User: The target is maize chloroplastic ferredoxin-6: VLHKVKLVGPDGTEHEFEAPDDTYILEAAETAGVELPFSCRAGSCSTCAGRMSAGEVDQSEGSFLDDGQMAEGYLLTCISYPKADCVIHTHKEEDLY

The starting binder is a nanobody: EVQLLESGGGEVQPGGSLRLSCAASGFISDYDLMHWYRQAPGKQREWVSTIFSGGSTYYASSVKGRFTISRDNAKNTLYLQMSSLRAEDTAVYYCAKNADEYSLDYDDYYWGQGTLVTVKP

A model of the two together, with the target as the first chain:
């Protein structure tokens, strides 16, 4: 199933693409030509962090974020699958420290 | 305009159960995130639980295992099933939703008026 993913950069620039529900959002963004920060790609660091303001993802593979952070919309794009059409604010690693 | 109205609060004994409801009027998107917060007398409002549009749920550690958040999108209603209630759960409980698909700040959320839950022997 394809979902629409809208990324909102730190300067307000928007990128929109479709992502399958079995593809990590980071990988789908790279396929669409959108460059996002990453490091481990394993969900154990915060470099790929974003904050979702609408939608839902499955990031159950990750171990870095706690439940409170995920409830505020934080996600790791490197291990998050879209479960709905999403609006995600990118480059949010600094919010987590 | 979205309006949120909580109900179901009341006085309950320790170990008891209550089910809170939050009826929403106006537009509620299938993609909206919905939340429960609470504020005990003399304390800051604290996050309790969040449910995402597809059913993923998150809980504060103080309530995990005892509270269950749910939503009924057809009725525009958010629920919080509270079990094994304790004195420290006494608070005014608020439901909330993000103001729009871009809103990140809880100061921008729509908030209900609150419903009082008192856990008292």
């Amino acid at each position: 199933v394809l979902h629409k993913v809208k990324l909102v950069g730190p300067d307000g620039t928007e990128h929109e693409f479709e992502a399958p529900d079995d593809t990590y959002i980071l990988e789908a963004a790279e396929t669409a030509g959108v460059e996002l920060p990453f490091s481990c790609r394993a969900g154990s660091c915060s470099t790929c962090a974003g904050r979702m303001s609408a939608g839902e993802v499955d990031q159950s593979e990750g171990s870095f974020l706690d439940d409170g952070q995920m409830a505020e919309g934080y996600l790791l794009t490197c291990i998050s699958y879209p479960k709905a059409d999403c609006v995600i604010h990118t480059h949010k690693e600094e919010d987590l420290y | 305009e979205v309006q949120l109205l909580e109900s179901g609060g009341g006085e309950v004994q320790p170990g008891g159960s209550l089910r809170l409801s939050c009826a929403a009027s106006g537009f509620i998107s299938d993609y909206d995130l919905m939340h429960w917060y609470r504020q005990a007398p003399g304390k800051q409002r604290e996050w309790v639980s969040t449910i995402f549009s597809g059913g993923s749920t998150y809980y504060a550690s103080s309530v995990k295992g005892r509270f269950t958040i749910s939503r009924d999108n057809a009725k525009n209603t958010l629920y919080l099933q509270m079990s094994s209630l304790r004195a420290e759960d006494t608070a005014v409980y608020y439901c909330a939703k993000n103001a729009d698909e871009y809103s990140l700040d809880y100061d921008d959320y729509y908030w209900g008026q609150g419903t009082l839950v008192t856990v008292k022997p």

All structures and binding effects here are computed predictions, not laboratory measurements.

Imagine a first trial with S53H+G54R+S56M, numbering sequentially along each chain. How does its affinity compare?

Advisor: Predicted affinity is higher, so this becomes the parent for further edits. In CDR2, H53 gains a backbone hydrogen bond to target E56. R54 adds packing against target E56 and A84 and a hydrogen bond to the K83 backbone. M56 trades serine's side-chain bond to target E56 for packing against E56 and D58. Longer side chains may cover this acidic loop better, offsetting some lost CDR3 contacts, but no edit can be credited individually.

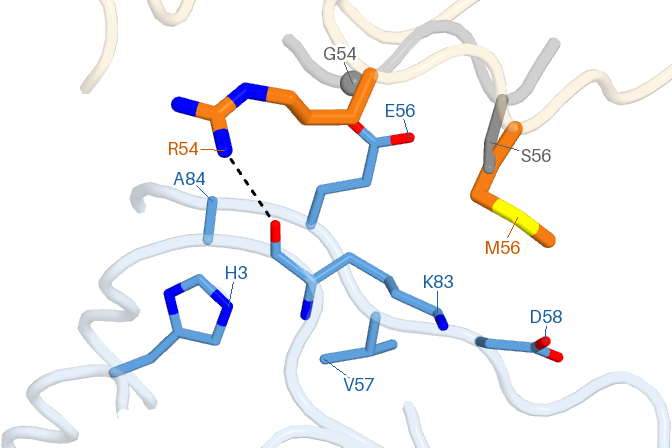
S56M and G54R beside target E56, D58, K83 and A84, with old side chains gray, new ones orange and target residues blue. The close-ups each come from a single predicted structure, whose polar contacts are dashed; the text goes by what most predictions agree on, which may be fewer bonds.

User: Tell me what D30S+H53S+R54G does to affinity.

Advisor: It lowers predicted affinity. Position 30 in CDR1 makes no lasting contact either way. Serine at 53 loses the backbone bond to target E56, and glycine at 54 gives up arginine's packing and its bond to target K83. These reversions probably explain the decline, which comes despite new contacts from binder Y31 and L33.

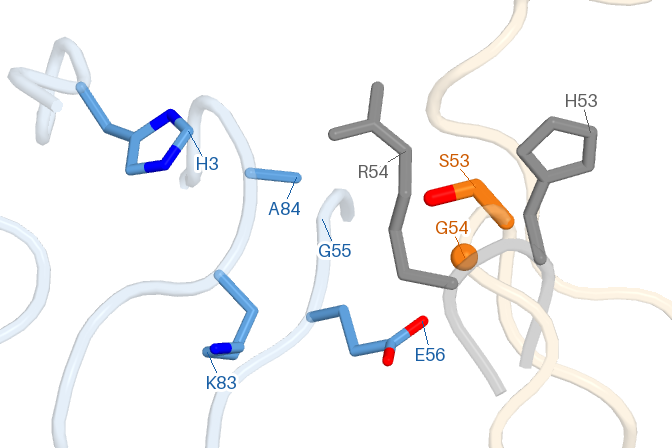
R54G and H53S beside target G55, E56, K83 and A84.

User: Does the T50Y+R54L variant bind less well than the parent?

Advisor: Yes, far less well in the prediction. In the parent's CDR2, T50 rests against target A71 and R54 bonds to the target's K83 backbone. Tyrosine may crowd the first site, and leucine's side chain cannot hydrogen-bond at the second. The variant has no reliable placement, so neither explanation is established.

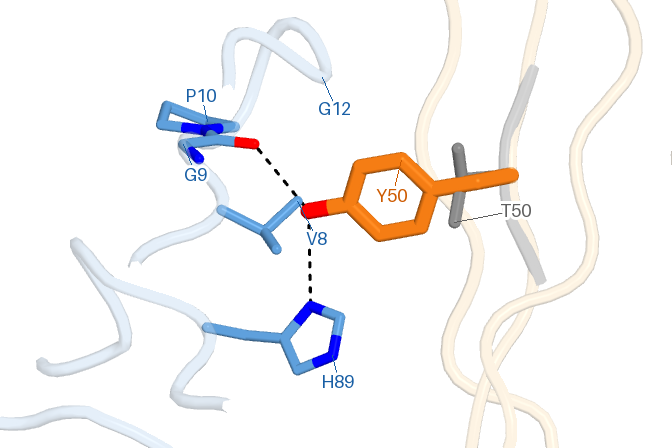
T50Y near target V8, P10 and H89, with the parent laid onto the new pose.

User: What happens to affinity when M56N+Y106E is introduced?

Advisor: Predicted affinity falls sharply. The parent's M56 lies against target E56 and D58, while Y106 in CDR3 has no consistent partner. That makes position 56 the likelier cause, but the new complex is too uncertain to show what either replacement does.

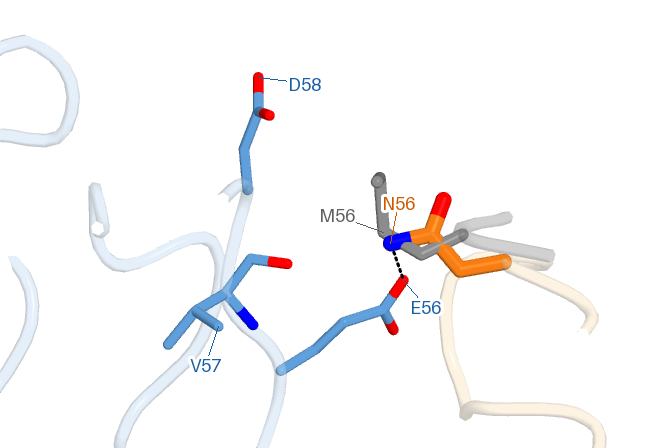
M56N beside target E56, V57 and D58.

User: Imagine the parent with only F52K changed. How does its affinity compare?

Advisor: It is predicted to be far lower. F52 in CDR2 sits against target M52 and E56, and with lysine the binder finds no convincing position. A flexible, charged chain seems a poor substitute for the flat ring, even with a glutamate nearby.

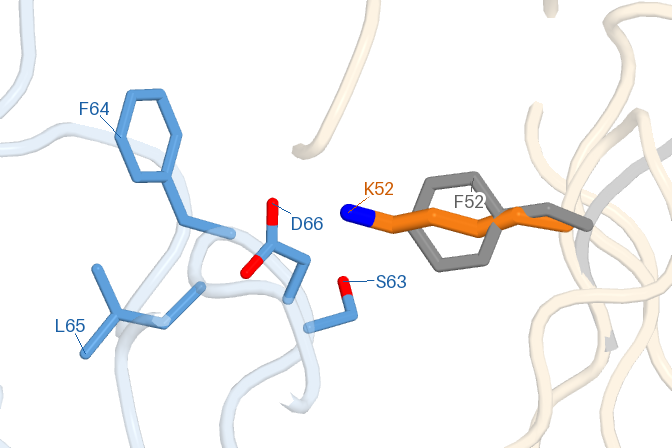
F52K near target S63, F64, L65 and D66, with the parent laid onto the new pose.

User: Tell me what F52Y does to affinity.

Advisor: It leaves predicted affinity about the same, so the parent keeps F52. Tyrosine preserves the packing against target M52 and E56 and adds hydrogen bonds to the M70 and G73 backbones. The ring appears to be what matters, and the new bonds may only repay the cost of taking the hydroxyl out of water.

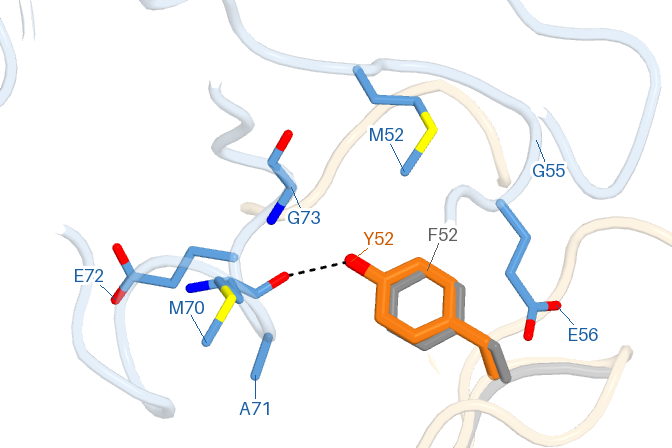
F52Y beside target M52, E56, M70 and G73.

User: Does H53Y+Y58N+L104D bind less well than the parent?

Advisor: Yes, modelled binding is much weaker, with no dependable pose. In the parent, H53 bonds to target E56, Y58 in CDR2 covers the target helix at D67, M70 and A71, and L104 in CDR3 touches target E72. Asparagine offers less packing surface and aspartate could repel E72, but this trial cannot separate the effects.

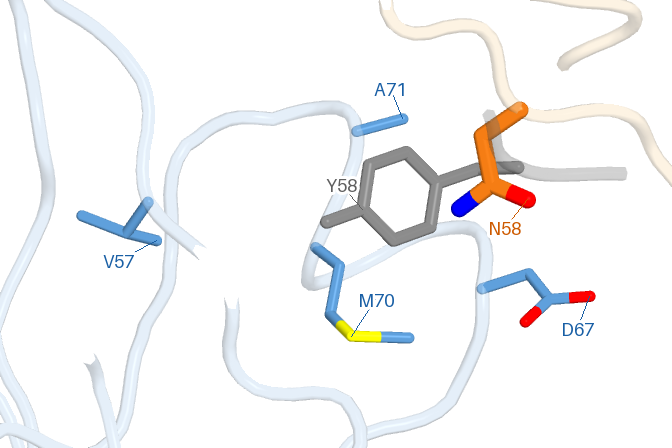
Y58N beside target D67, M70 and A71.

User: What happens to affinity with M56N+L104Y?

Advisor: Computed affinity drops steeply. The edits replace methionine against target E56 and D58 and leucine against target E72, and no trustworthy arrangement emerges. M56N now appears in two large losses, which casts suspicion on it without isolating it.

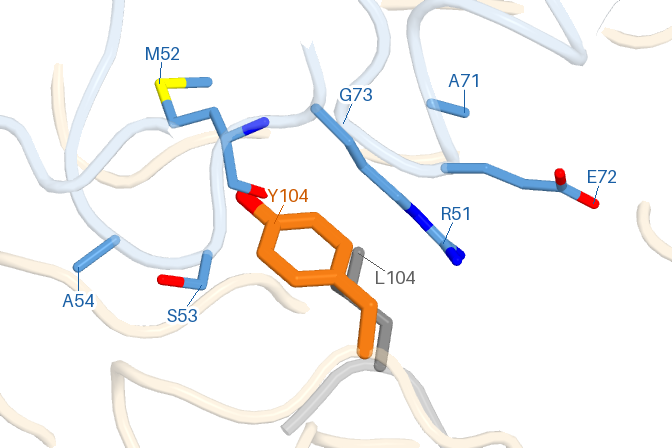
L104Y beside target R51, M52, A71, E72 and G73.

User: Suppose the binder differs from the parent only by L104Y+Y106E. How does it compare?

Advisor: Its predicted affinity is higher, and it becomes the parent. Where leucine touches only target E72, Y104 spreads across R51, A71, E72 and G73 and hydrogen-bonds to the M52 backbone. Binder position 106 still has no steady contact, so the ring and hydroxyl at 104 are the likelier source of the gain. Each edit fares badly alongside M56N, further implicating that asparagine.

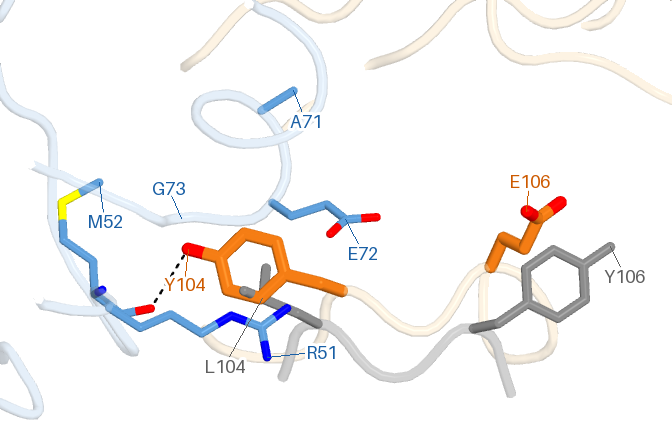
L104Y and Y106E, with target R51, M52, A71, E72 and G73.

User: Tell me what M56S does to affinity.

Advisor: Predicted affinity is roughly unchanged, and M56 stays. Serine gives up packing against target D58 and K83 but hydrogen-bonds to E56 and K83, while binder H53 loses its backbone bond. Polar contacts apparently compensate, so losing methionine's bulk cannot by itself explain the M56N results.

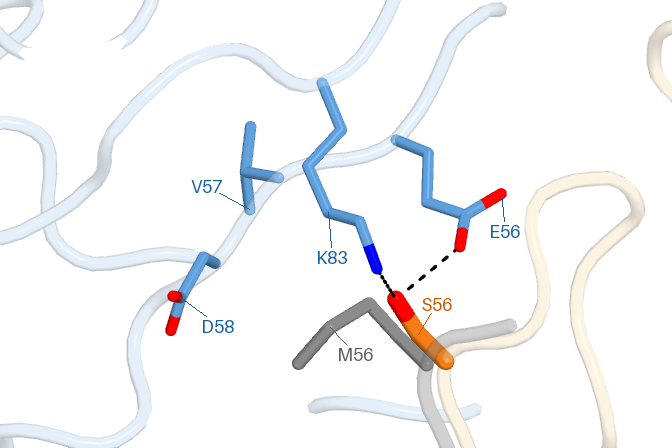
M56S beside target E56, D58 and K83.

User: Does Y31L+Y58E+Y104S bind less well than the parent?

Advisor: Yes, it is predicted to bind far less well, and its position is unresolved. Three rings disappear: Y31 in CDR1 from target A54 and G55, Y58 from the target helix, and Y104 from the patch around target E72. Lost packing is a plausible cause, and glutamate at 58 could also repel target D67.

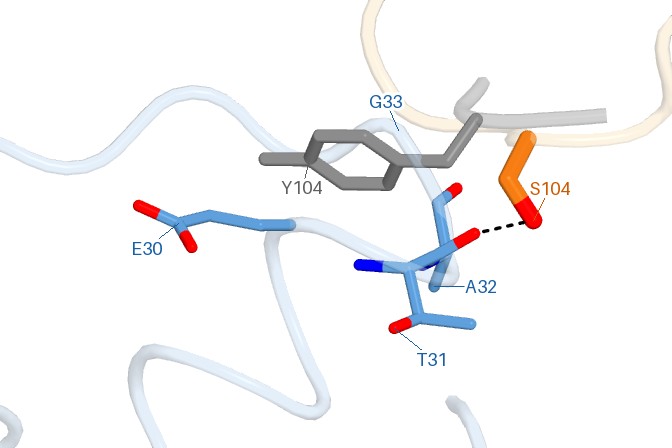
Y104S near target E30, T31, A32 and G33, with the parent laid onto the new pose.

User: What happens to affinity when H53Y+M56R+Y104H is introduced?

Advisor: Expected affinity falls a long way. The parent's H53 and M56 both hold target E56, while Y104 bonds to the target's M52 backbone. Histidine may lack tyrosine's reach, and arginine may fit the acidic loop poorly despite its charge. Without a credible pose, the cause stays open.

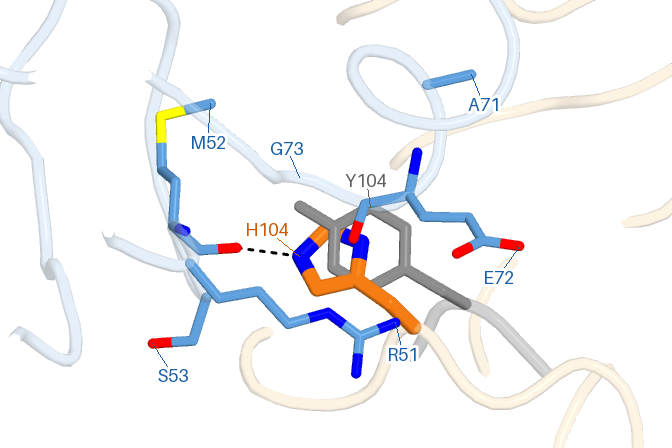
Y104H beside target R51, M52, E72 and G73.

User: Imagine Y102S as the only edit. How does affinity compare?

Advisor: It is comparable in the prediction, so the parent stands. Serine at this CDR3 position keeps tyrosine's contact with target S53 and adds a hydrogen bond to its backbone, while binder Y31 loses contact with target A54. A ring seems dispensable here.

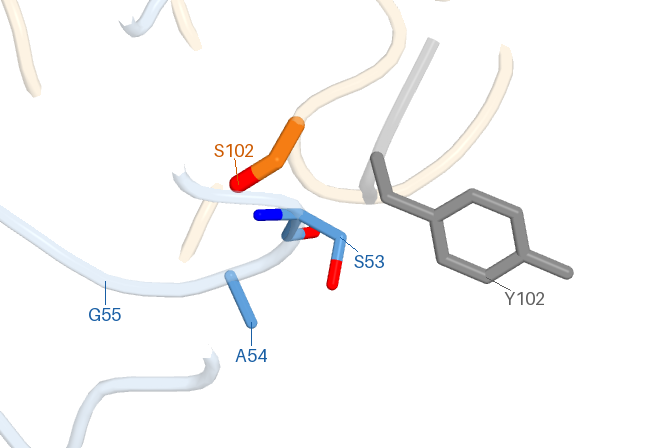
Y102S beside target S53, A54 and G55.

User: Tell me what F52R+Y58K+Y104K does to affinity.

Advisor: It greatly lowers predicted affinity, leaving no well-defined complex. All three parent rings touch target A71, and between them they also cover M52, M70 and several acidic residues. Positive charges might look complementary, but they probably cannot replace that broad packing.

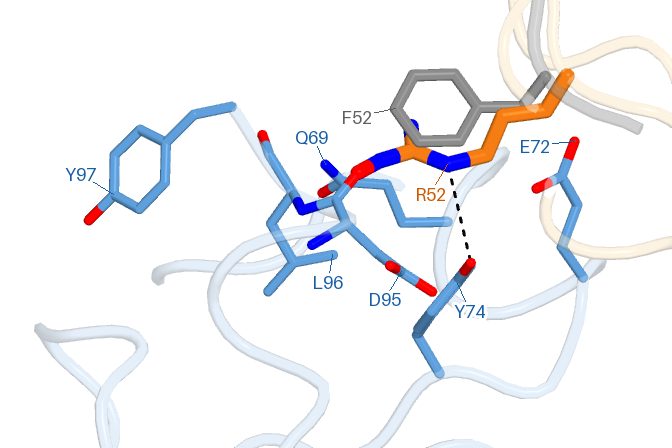
F52R near target Q69, E72, Y74 and Y97, with the parent laid onto the new pose.

User: Does the Y102Q variant bind less well than the parent?

Advisor: No, it is predicted to bind better and becomes the parent. Tyrosine touches only target S53, whereas glutamine lies along S53, A54 and G55 and hydrogen-bonds to the G55 backbone. Its flexible chain and amide tip seem to suit this stretch, even though binder F52 loses contact with target M52.

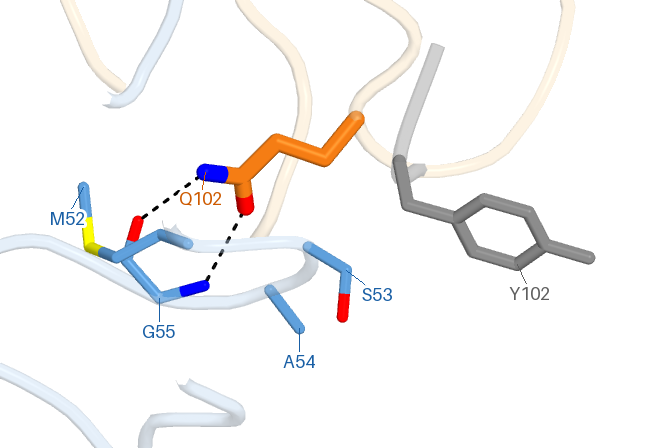
Y102Q beside target S53, A54 and G55.

User: What happens to affinity with M56Y+Y104R?

Advisor: Modelled affinity falls heavily. A rigid ring may not fit where M56 lies along target E56, D58 and K83, and arginine may not reproduce Y104's fit against target A71, E72 and G73. Both are inferences from the parent, since the variant cannot be placed with confidence.

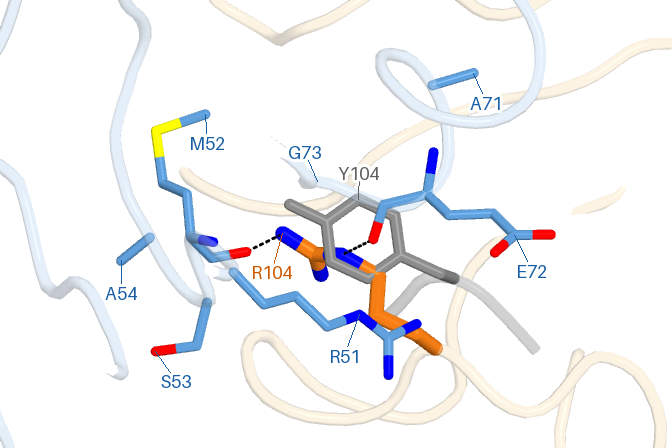
Y104R beside target R51, M52, A71, E72 and G73.

User: Picture the parent with R54Q+Q102H+Y104N. How does its affinity compare?

Advisor: Predicted affinity is lower. Q54 keeps the backbone bond to target E56 but loses the bond to K83. H102 only grazes target S53, without glutamine's bond to G55. N104 bonds to the target's M52 and E72 backbones but lacks tyrosine's packing. Any of these losses could contribute, and new packing by binder Y31, F52 and E101 apparently does not make up for them.

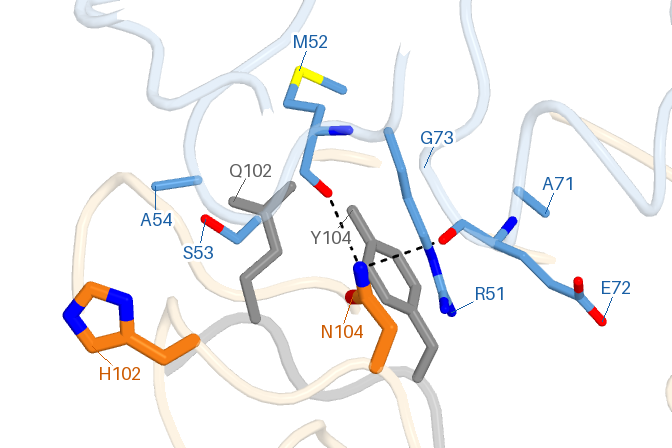
Y104N and Q102H beside target M52, S53, G55 and E72.

User: Tell me what F52N does to affinity.

Advisor: It lowers predicted affinity severely. The parent's F52 rests against target E56 and A71, and asparagine leaves the binding arrangement uncertain. Since neutral asparagine and charged lysine both fare badly while tyrosine is tolerated, loss of the ring is the likeliest shared cause.

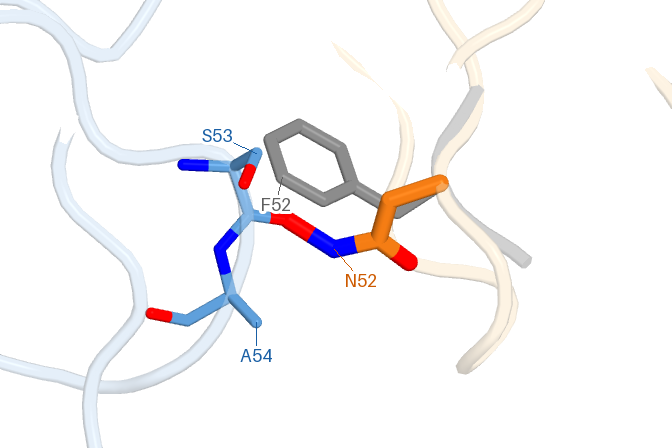
F52N near target S53 and A54, with the parent laid onto the new pose.

User: Which design is best overall?

Advisor: The design carrying S53H+G54R+S56M+Y102Q+L104Y+Y106E is predicted to bind far better than the start, with moderate confidence in its interface.

Its sequence is: EVQLLESGGGEVQPGGSLRLSCAASGFISDYDLMHWYRQAPGKQREWVSTIFHRGMTYYASSVKGRFTISRDNAKNTLYLQMSSLRAEDTAVYYCAKNADEQSYDEDDYYWGQGTLVTVKP

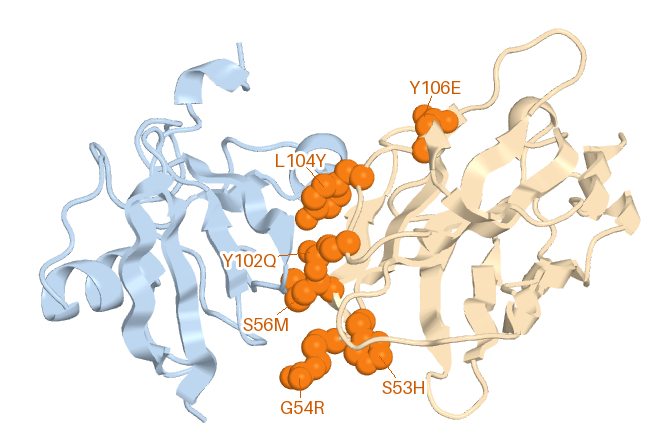
The final complex, with the target pale blue, the binder pale orange and side chains that differ from the start as orange spheres.

User: What does this target want from a binder?

Advisor: The predictions favor aromatic packing around target A71: phenylalanine or tyrosine at binder position 52, and tyrosine at 58 and 104, though evidence for those two comes from combined edits. Binder W47 and T50 also rest on that helix, and K64 forms a salt bridge with target D67.

Along the target's S53 to D58 stretch, they favor CDR2 backbone bonds to E56, with histidine at binder position 53, arginine at 54 and methionine or serine at 56. In CDR3, they favor glutamine at 102, reaching the target backbone.

They disfavor replacing the rings at 52, 58 and 104 with charged or small polar side chains, even when the charge looks complementary. Combinations containing M56N, H53Y or T50Y also fare poorly, and extra hydrogen bonds alone do not ensure a predicted gain.